# Mutations in a minibinder against DsrE

The target is the archaeal sulfur reduction protein DsrE, or possibly one domain of it.

Target sequence: MVIFSRGEDSHRVEEGLRLVAAMLGMDQPTTVVFVDDGRGILREGALTDELMRDYLTTVSDLAGLYALDASMGKSEMDPALDVTPVTADELAGMMVECKAVVAY

Starting binder sequence: GLNLFGALPAALAADDPAFAEPRRRWQEFAERHPELAREIEEYLRRNPGVFFAIMIPNPELRDRFLERLRERDPELADLYQRMVDAEQ

Structure prediction before any mutation:
């Protein structure tokens, strides 16, 4: 599992997306989750780098994306992204089933 | 010492640039808390199929994760709780 928690740190976001892409390219099941300020990455126009937008769209298509807490409206999200809201209880349950959890 | 990424896919080994940030964060934690880091590394060496890494920044999510982890692995949960307490 890879968790994004800081949407304002573009370097950190890029490293996280590269890790996810590498995992998926090796056929390793990878769960991708956005929490707190990291949910801002899911907004239309949030990523200015075209390569990073392509990575995120590809991850959305191949693995899907999760967001902690449904408070963010779907109209604020990039319509190209497949985002599933989760509660903290659901996410904690997913985390203990993973061999590794990495936070960006 | 035991690499926290030992249970990760082999292609994501310690020298992989994609793991540079998690590796750096672990190294920084180990500099601040060398004895606790050594205990965690020893636990993972004794338990090669078990691997959880890295501080969860959301407090509510962290607390719920710890609650579930205690049900699955009380020793790892205690180590993780000590890591949380040391970083407060």
């Amino acid at each position: 599992m890879v968790i994004f928690s800081r949407g304002e740190d573009s370097h950190r976001v890029e490293e996280g997306l590269r890790l996810v892409a590498a995992m998926l390219g090796m056929d390793q099941p990878t769960t991708v989750v956005f929490v707190d300020d990291g949910r801002g990455i899911l907004r239309e126009g949030a990523l200015t780098d075209e390569l990073m937008r392509d990575y995120l769209t590809t991850v959305s298509d191949l693995a899907g994306l999760y967001a902690l807490d449904a408070s963010m409206g779907k109209s604020e999200m990039d319509p190209a992204l497949d985002v599933t809201p989760v509660t903290a209880d659901e996410l904690a349950g997913m985390m203990v089933e993973c061999k590794a959890v990495v936070a960006y | 010492g035991l690499n926290l990424f030992g249970a990760l896919p082999a292609a994501l080994a310690a020298d992989d640039p994609a793991f540079a940030e998690p590796r750096r964060r672990w190294q920084e934690f180990a500099e601040r808390h060398p004895e606790l880091a050594r205990e965690i590394e020893e636990y993972l060496r004794r338990n090669p199929g078990v691997f959880f890494a890295i501080m969860i920044p959301n407090p509510e999510l962290r607390d719920r994760f710890l609650e579930r982890l205690r049900e699955r692995d009380p020793e790892l949960a205690d180590l993780y709780q000590r890591m949380v307490d040391a970083e407060q």

Every structure and every effect on binding described here is predicted by computation, not measured.

The first design puts F51I, A53P and L61F into the starting binder, the initial template, and is predicted to be very harmful. In the template, F51 rests against target K99 and A100, A53 grazes target V101, and L61, in helix 4, meets target L91, A92 and M95. The mutant cannot be placed reliably, so its contacts offer no explanation.

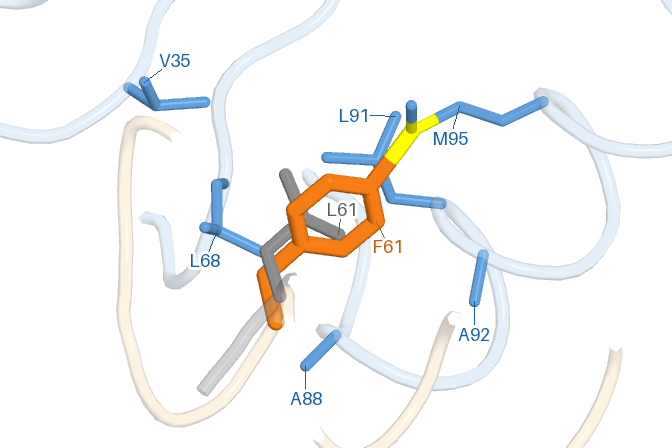
L61F beside target L91, A92 and M95, with the old side chain gray, the new one orange and target residues blue. Here and below, any dashes link polar atoms that lie close in one sampled model; the text counts only contacts that most of the models share.

The loop mutation I54R, made alone, has a negative predicted effect. Isoleucine only skims target V101 and A103, whereas the arginine's backbone hydrogen-bonds to that of V101. However, binder A18 and R25 lose hydrogen bonds to target Y104 and A103, which may outweigh the local gain.

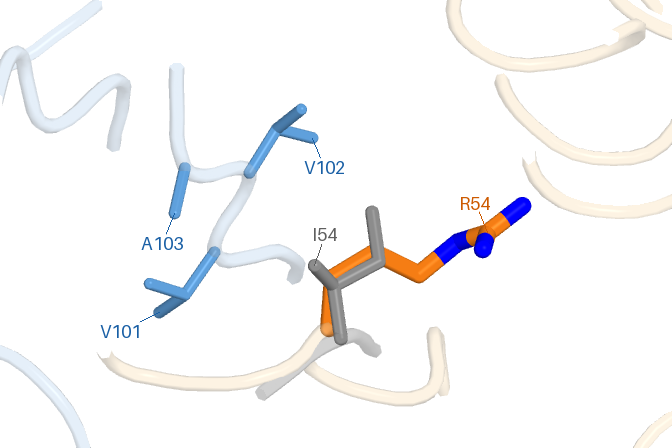
I54R with target V101, V102 and A103.

Combining F19V, N58W and L61V also underperforms in silico. Tryptophan keeps the asparagine's hydrogen bond to target D36 and reaches target I3, S5 and V35. The valines are smaller than the residues they replace: V19 nearly loses target L19, and V61 trades target A92 and M95 for L68 and A88. Lost hydrophobic packing is a plausible cost, though no mutation is isolated.

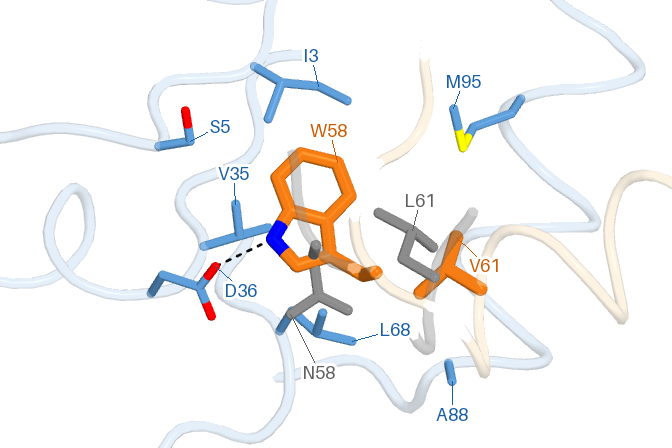
L61V and N58W with target I3, D36, L68 and M95.

L8Y, R25E and R72I together are predicted to be harmless, without benefit, and the template stays. In helix 2, E25 replaces a like-charge approach to target R12 with salt bridges to target R6 and R12. Position 72 exchanges its salt bridge with target E97 for packing against V96, and position 8 loses a faint contact with target A100. Gains and losses may cancel.

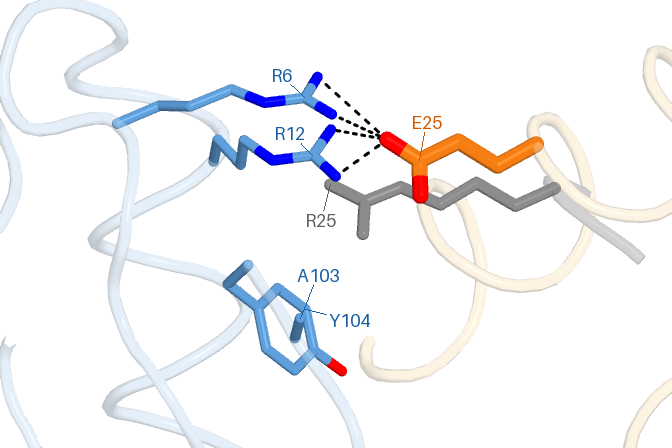
R25E with target R6 and R12.

With R25S, I56Y and F65H, the design is less likely to bind, by the model. S25 makes no lasting contact, and nearby binder P22 loses target V102 and Y104. Y56 still meets target M95, and H65 target M95 and V96, but these more polar side chains may suit that hydrophobic surface less well.

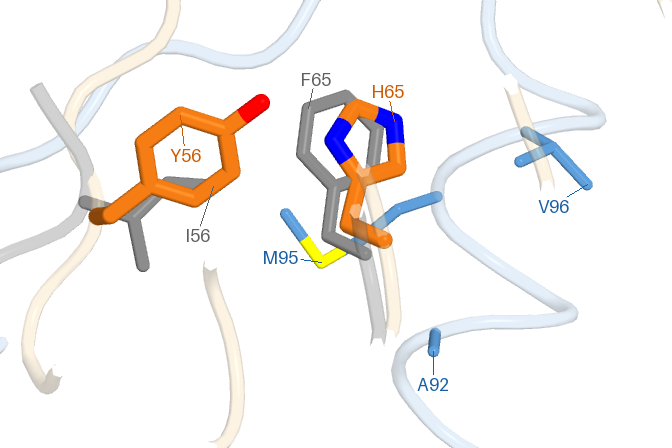
F65H and I56Y with target A92, M95 and V96.

The predicted effect of E21V, A53T and L69R is negative. Valine removes a like-charge approach to target E15 but sacrifices the salt bridge to target R12, a possible cause. T53 settles against target V101, while position 69 hardly reaches target V96 with either side chain.

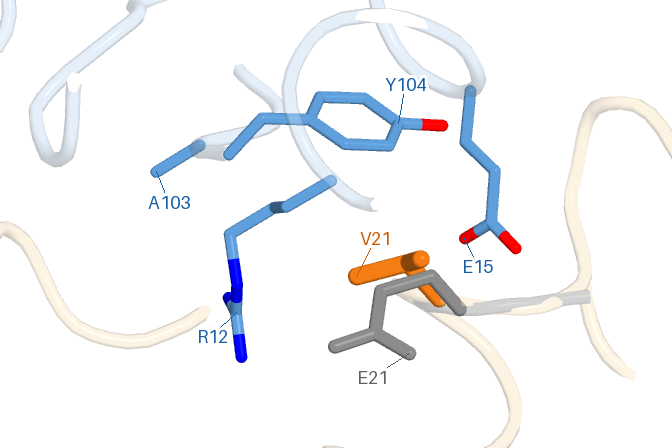
E21V with target R12, E15 and Y104.

R25D alone is predicted to be helpful, and this design becomes the template. The arginine hydrogen-bonds to the backbone of target A103 but holds a positive charge near target R12. Aspartate gives up that bond and forms a salt bridge with R12. Binder A20 and E21 also gain hydrogen bonds to target E15 and H11, respectively. Turning repulsion into attraction appears to seat this part of the binder better.

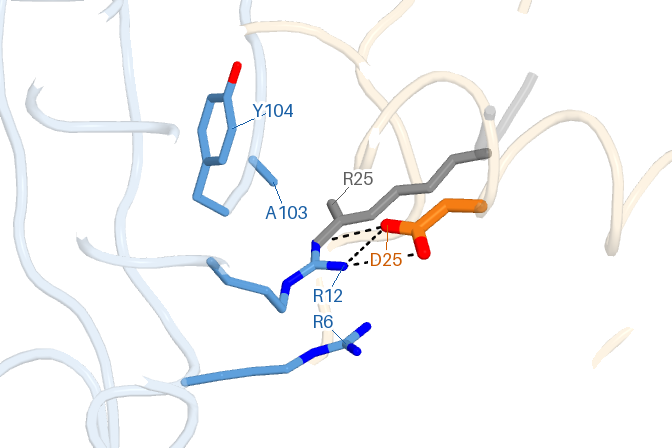
R25D with target R6, R12 and A103.

A design carrying D25R, R38E and R72S underperforms the new template in silico. It loses the salt bridges from position 25 to target R12 and from position 72 to target E97, along with the hydrogen bonds just gained. Position 38, in helix 3, has no consistent contact either way, so the lost charge pairs are the likelier cause.

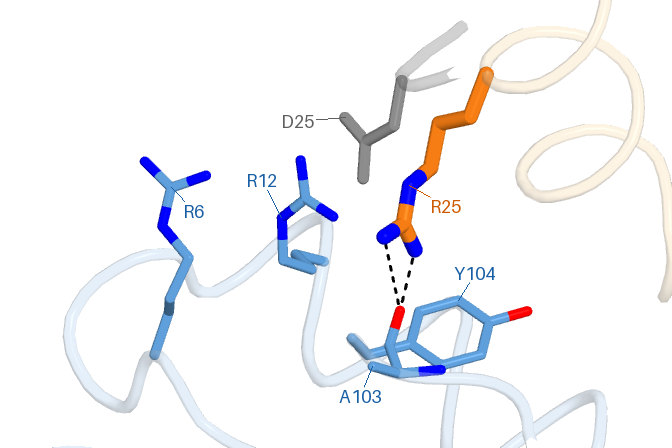
D25R with target R6, R12 and A103.

For A53V, N58Q and E60Q, the predicted effect is strongly negative. V53 still touches target V101, and Q60 keeps target A88 while removing a negative charge near target D69. Q58, one methylene longer than asparagine, stays against target D36 but no longer hydrogen-bonds to it. That bond may be important, although these mutations are not tested separately.

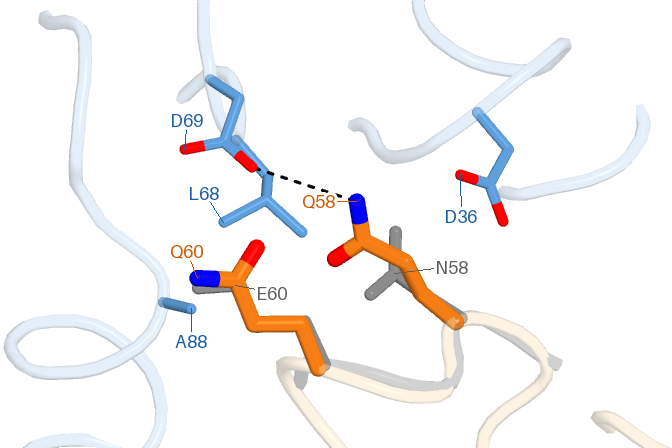
N58Q and E60Q with target D36, L68, D69 and A88.

L12A, P17L and F19Q make the design far less likely to bind, by the model. In the template, L12 in helix 1 and F19 in the following loop both lie against target L19, while P17 brushes target E15. The mutant has no dependable placement, so blaming the removal of two hydrophobic side chains is only an inference.

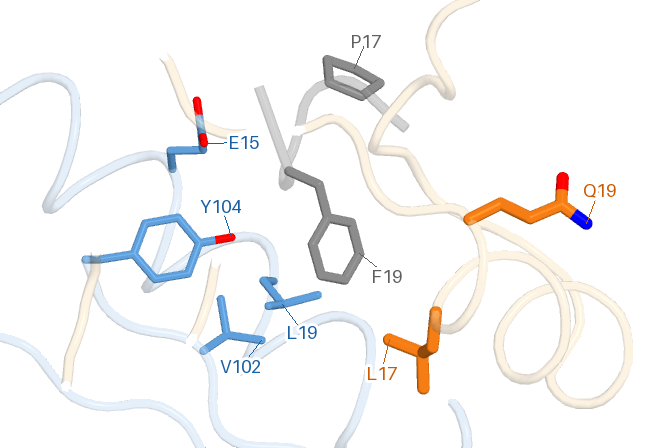
F19Q and P17L, overlaid on the template's pose, with target E15, L19, V102 and Y104.

Together, D25R, W26Y and R72L are predicted to be harmful. Arginine again faces target R12, and L72 packs against target V96 but cannot pair with target E97. Neither aromatic residue at position 26 has a regular target partner. Losing the same two salt bridges again suggests that charge matching matters.

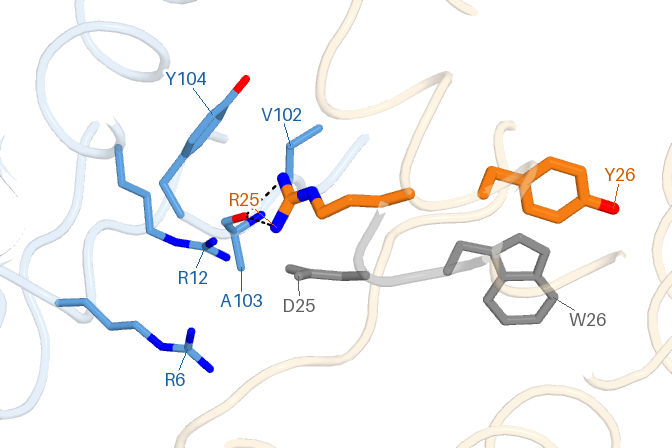
D25R and W26Y with target R6, R12 and Y104.

F19L, A53M and F65M have a roughly neutral predicted effect and are not kept. Leucine preserves the contact with target L19. M53 extends beyond target V101 to I3 and M95, whereas M65 keeps target M95 but loses V96. These hydrophobic sites seem to tolerate some reshaping.

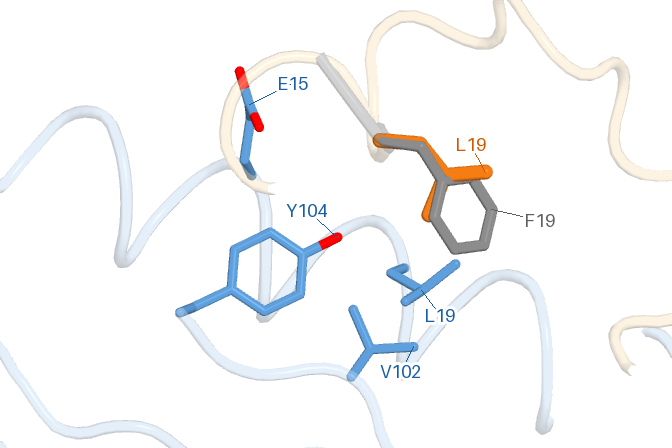
F19L with target L19, V102 and Y104.

On its own, L61V is predicted to be harmless, leaving the template unchanged. The shorter side chain retains target L68, A88 and L91 and releases A92 and M95, contacts that appear dispensable here. This hints that F19V or N58W accounts for their earlier joint result, although the template differs.

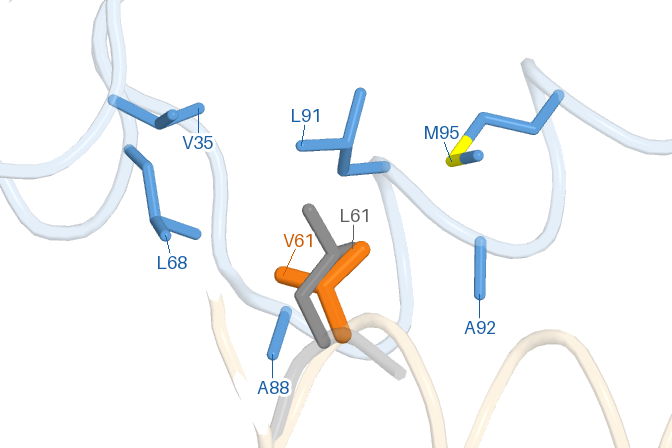
L61V with target L68, A88, L91, A92 and M95.

P57E performs about as well as the template in silico and is not adopted. The loop proline touches target S5, while glutamate finds no stable partner. Binder F52 gains contact with target V101, which may compensate.

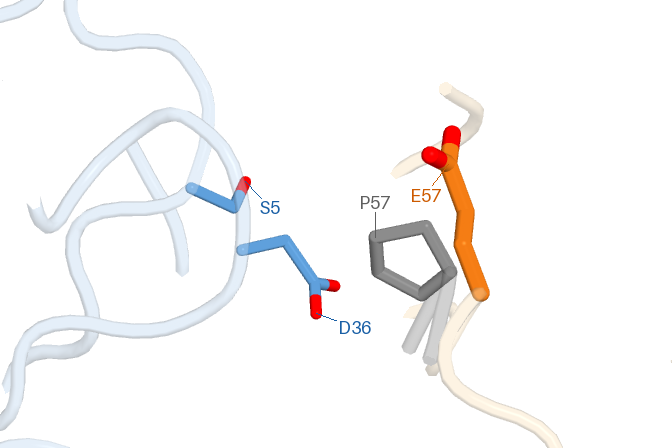
P57E with target S5 and D36.

The predicted effect of the loop mutations A18L, V50P and F51Y is positive, and all three enter the template. L18 keeps its backbone hydrogen bond to target Y104 and extends its packing from target L19 to R18. P50 sits more firmly against target K99. Y51 replaces packing against target A100 with backbone hydrogen bonds to K99 and V101. Proline restricts backbone motion and may help align the loop with this target strand, but no single mutation can be credited.

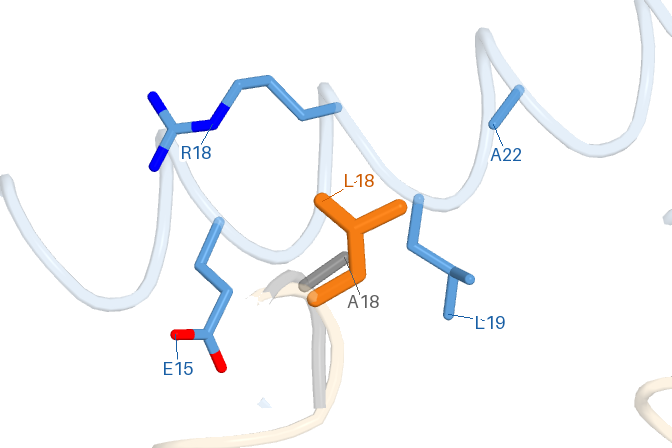
A18L with target R18 and L19.

Adding W26Y, M55P and L61V makes the design more likely to bind, by the model, and these mutations are kept. V61 loses target A92, gains A88 and retains L68, L91 and M95. Positions 26 and 55 have no persistent target contact before or after, though binder P57 now reaches target A103. The contacts explain little. Since L61V alone is neutral in the previous template, loop stiffening by P55 is one possibility.

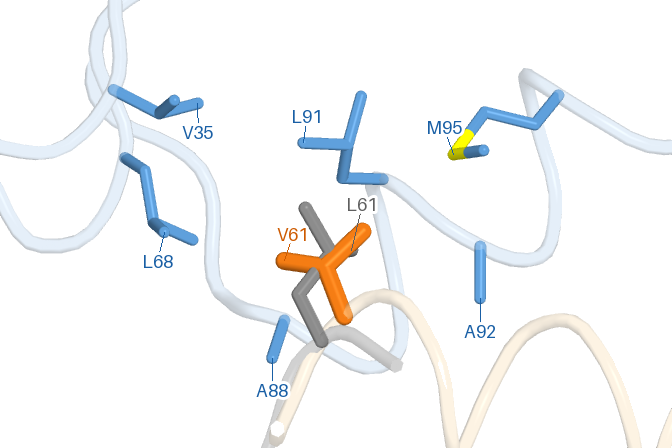
L61V with target L68, A88, L91 and M95.

This design is the best overall and far outperforms the starting binder in silico, with a confidently predicted interface. It carries A18L, R25D, W26Y, V50P, F51Y, M55P and L61V.

Final binder sequence: GLNLFGALPAALAADDPLFAEPRRDYQEFAERHPELAREIEEYLRRNPGPYFAIPIPNPEVRDRFLERLRERDPELADLYQRMVDAEQ

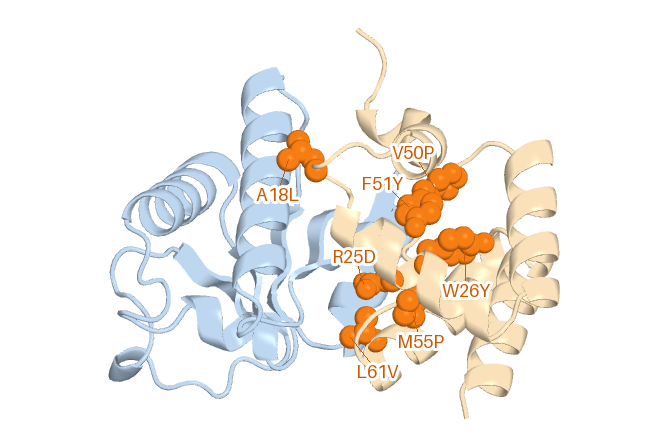
The final complex, with the target pale blue, the binder pale orange and the mutated side chains as orange spheres.

Against DsrE, the predictions favor acidic side chains facing target R6 and R12. Binder D25 has the most direct evidence, and E21 shares R12 with it. They also favor sizeable hydrophobic residues at binder positions 18 and 19 against target L19, and a loop at positions 50 to 53 whose backbone pairs with target K99 and V101. In helix 4, nonpolar residues at 61 and 65 cover target L91, M95 and V96, with valine sufficient at 61. Around this patch, the favored designs keep a hydrogen bond from binder N58 to target D36 and a salt bridge from binder R72 to target E97.

The predictions disfavor arginine at binder positions 25 and 54. Less certainly, because the evidence comes from combined mutations, they argue against a small or polar residue at 19, phenylalanine at 61, a polar ring at 65, and breaking the polar contacts at 21 and 58.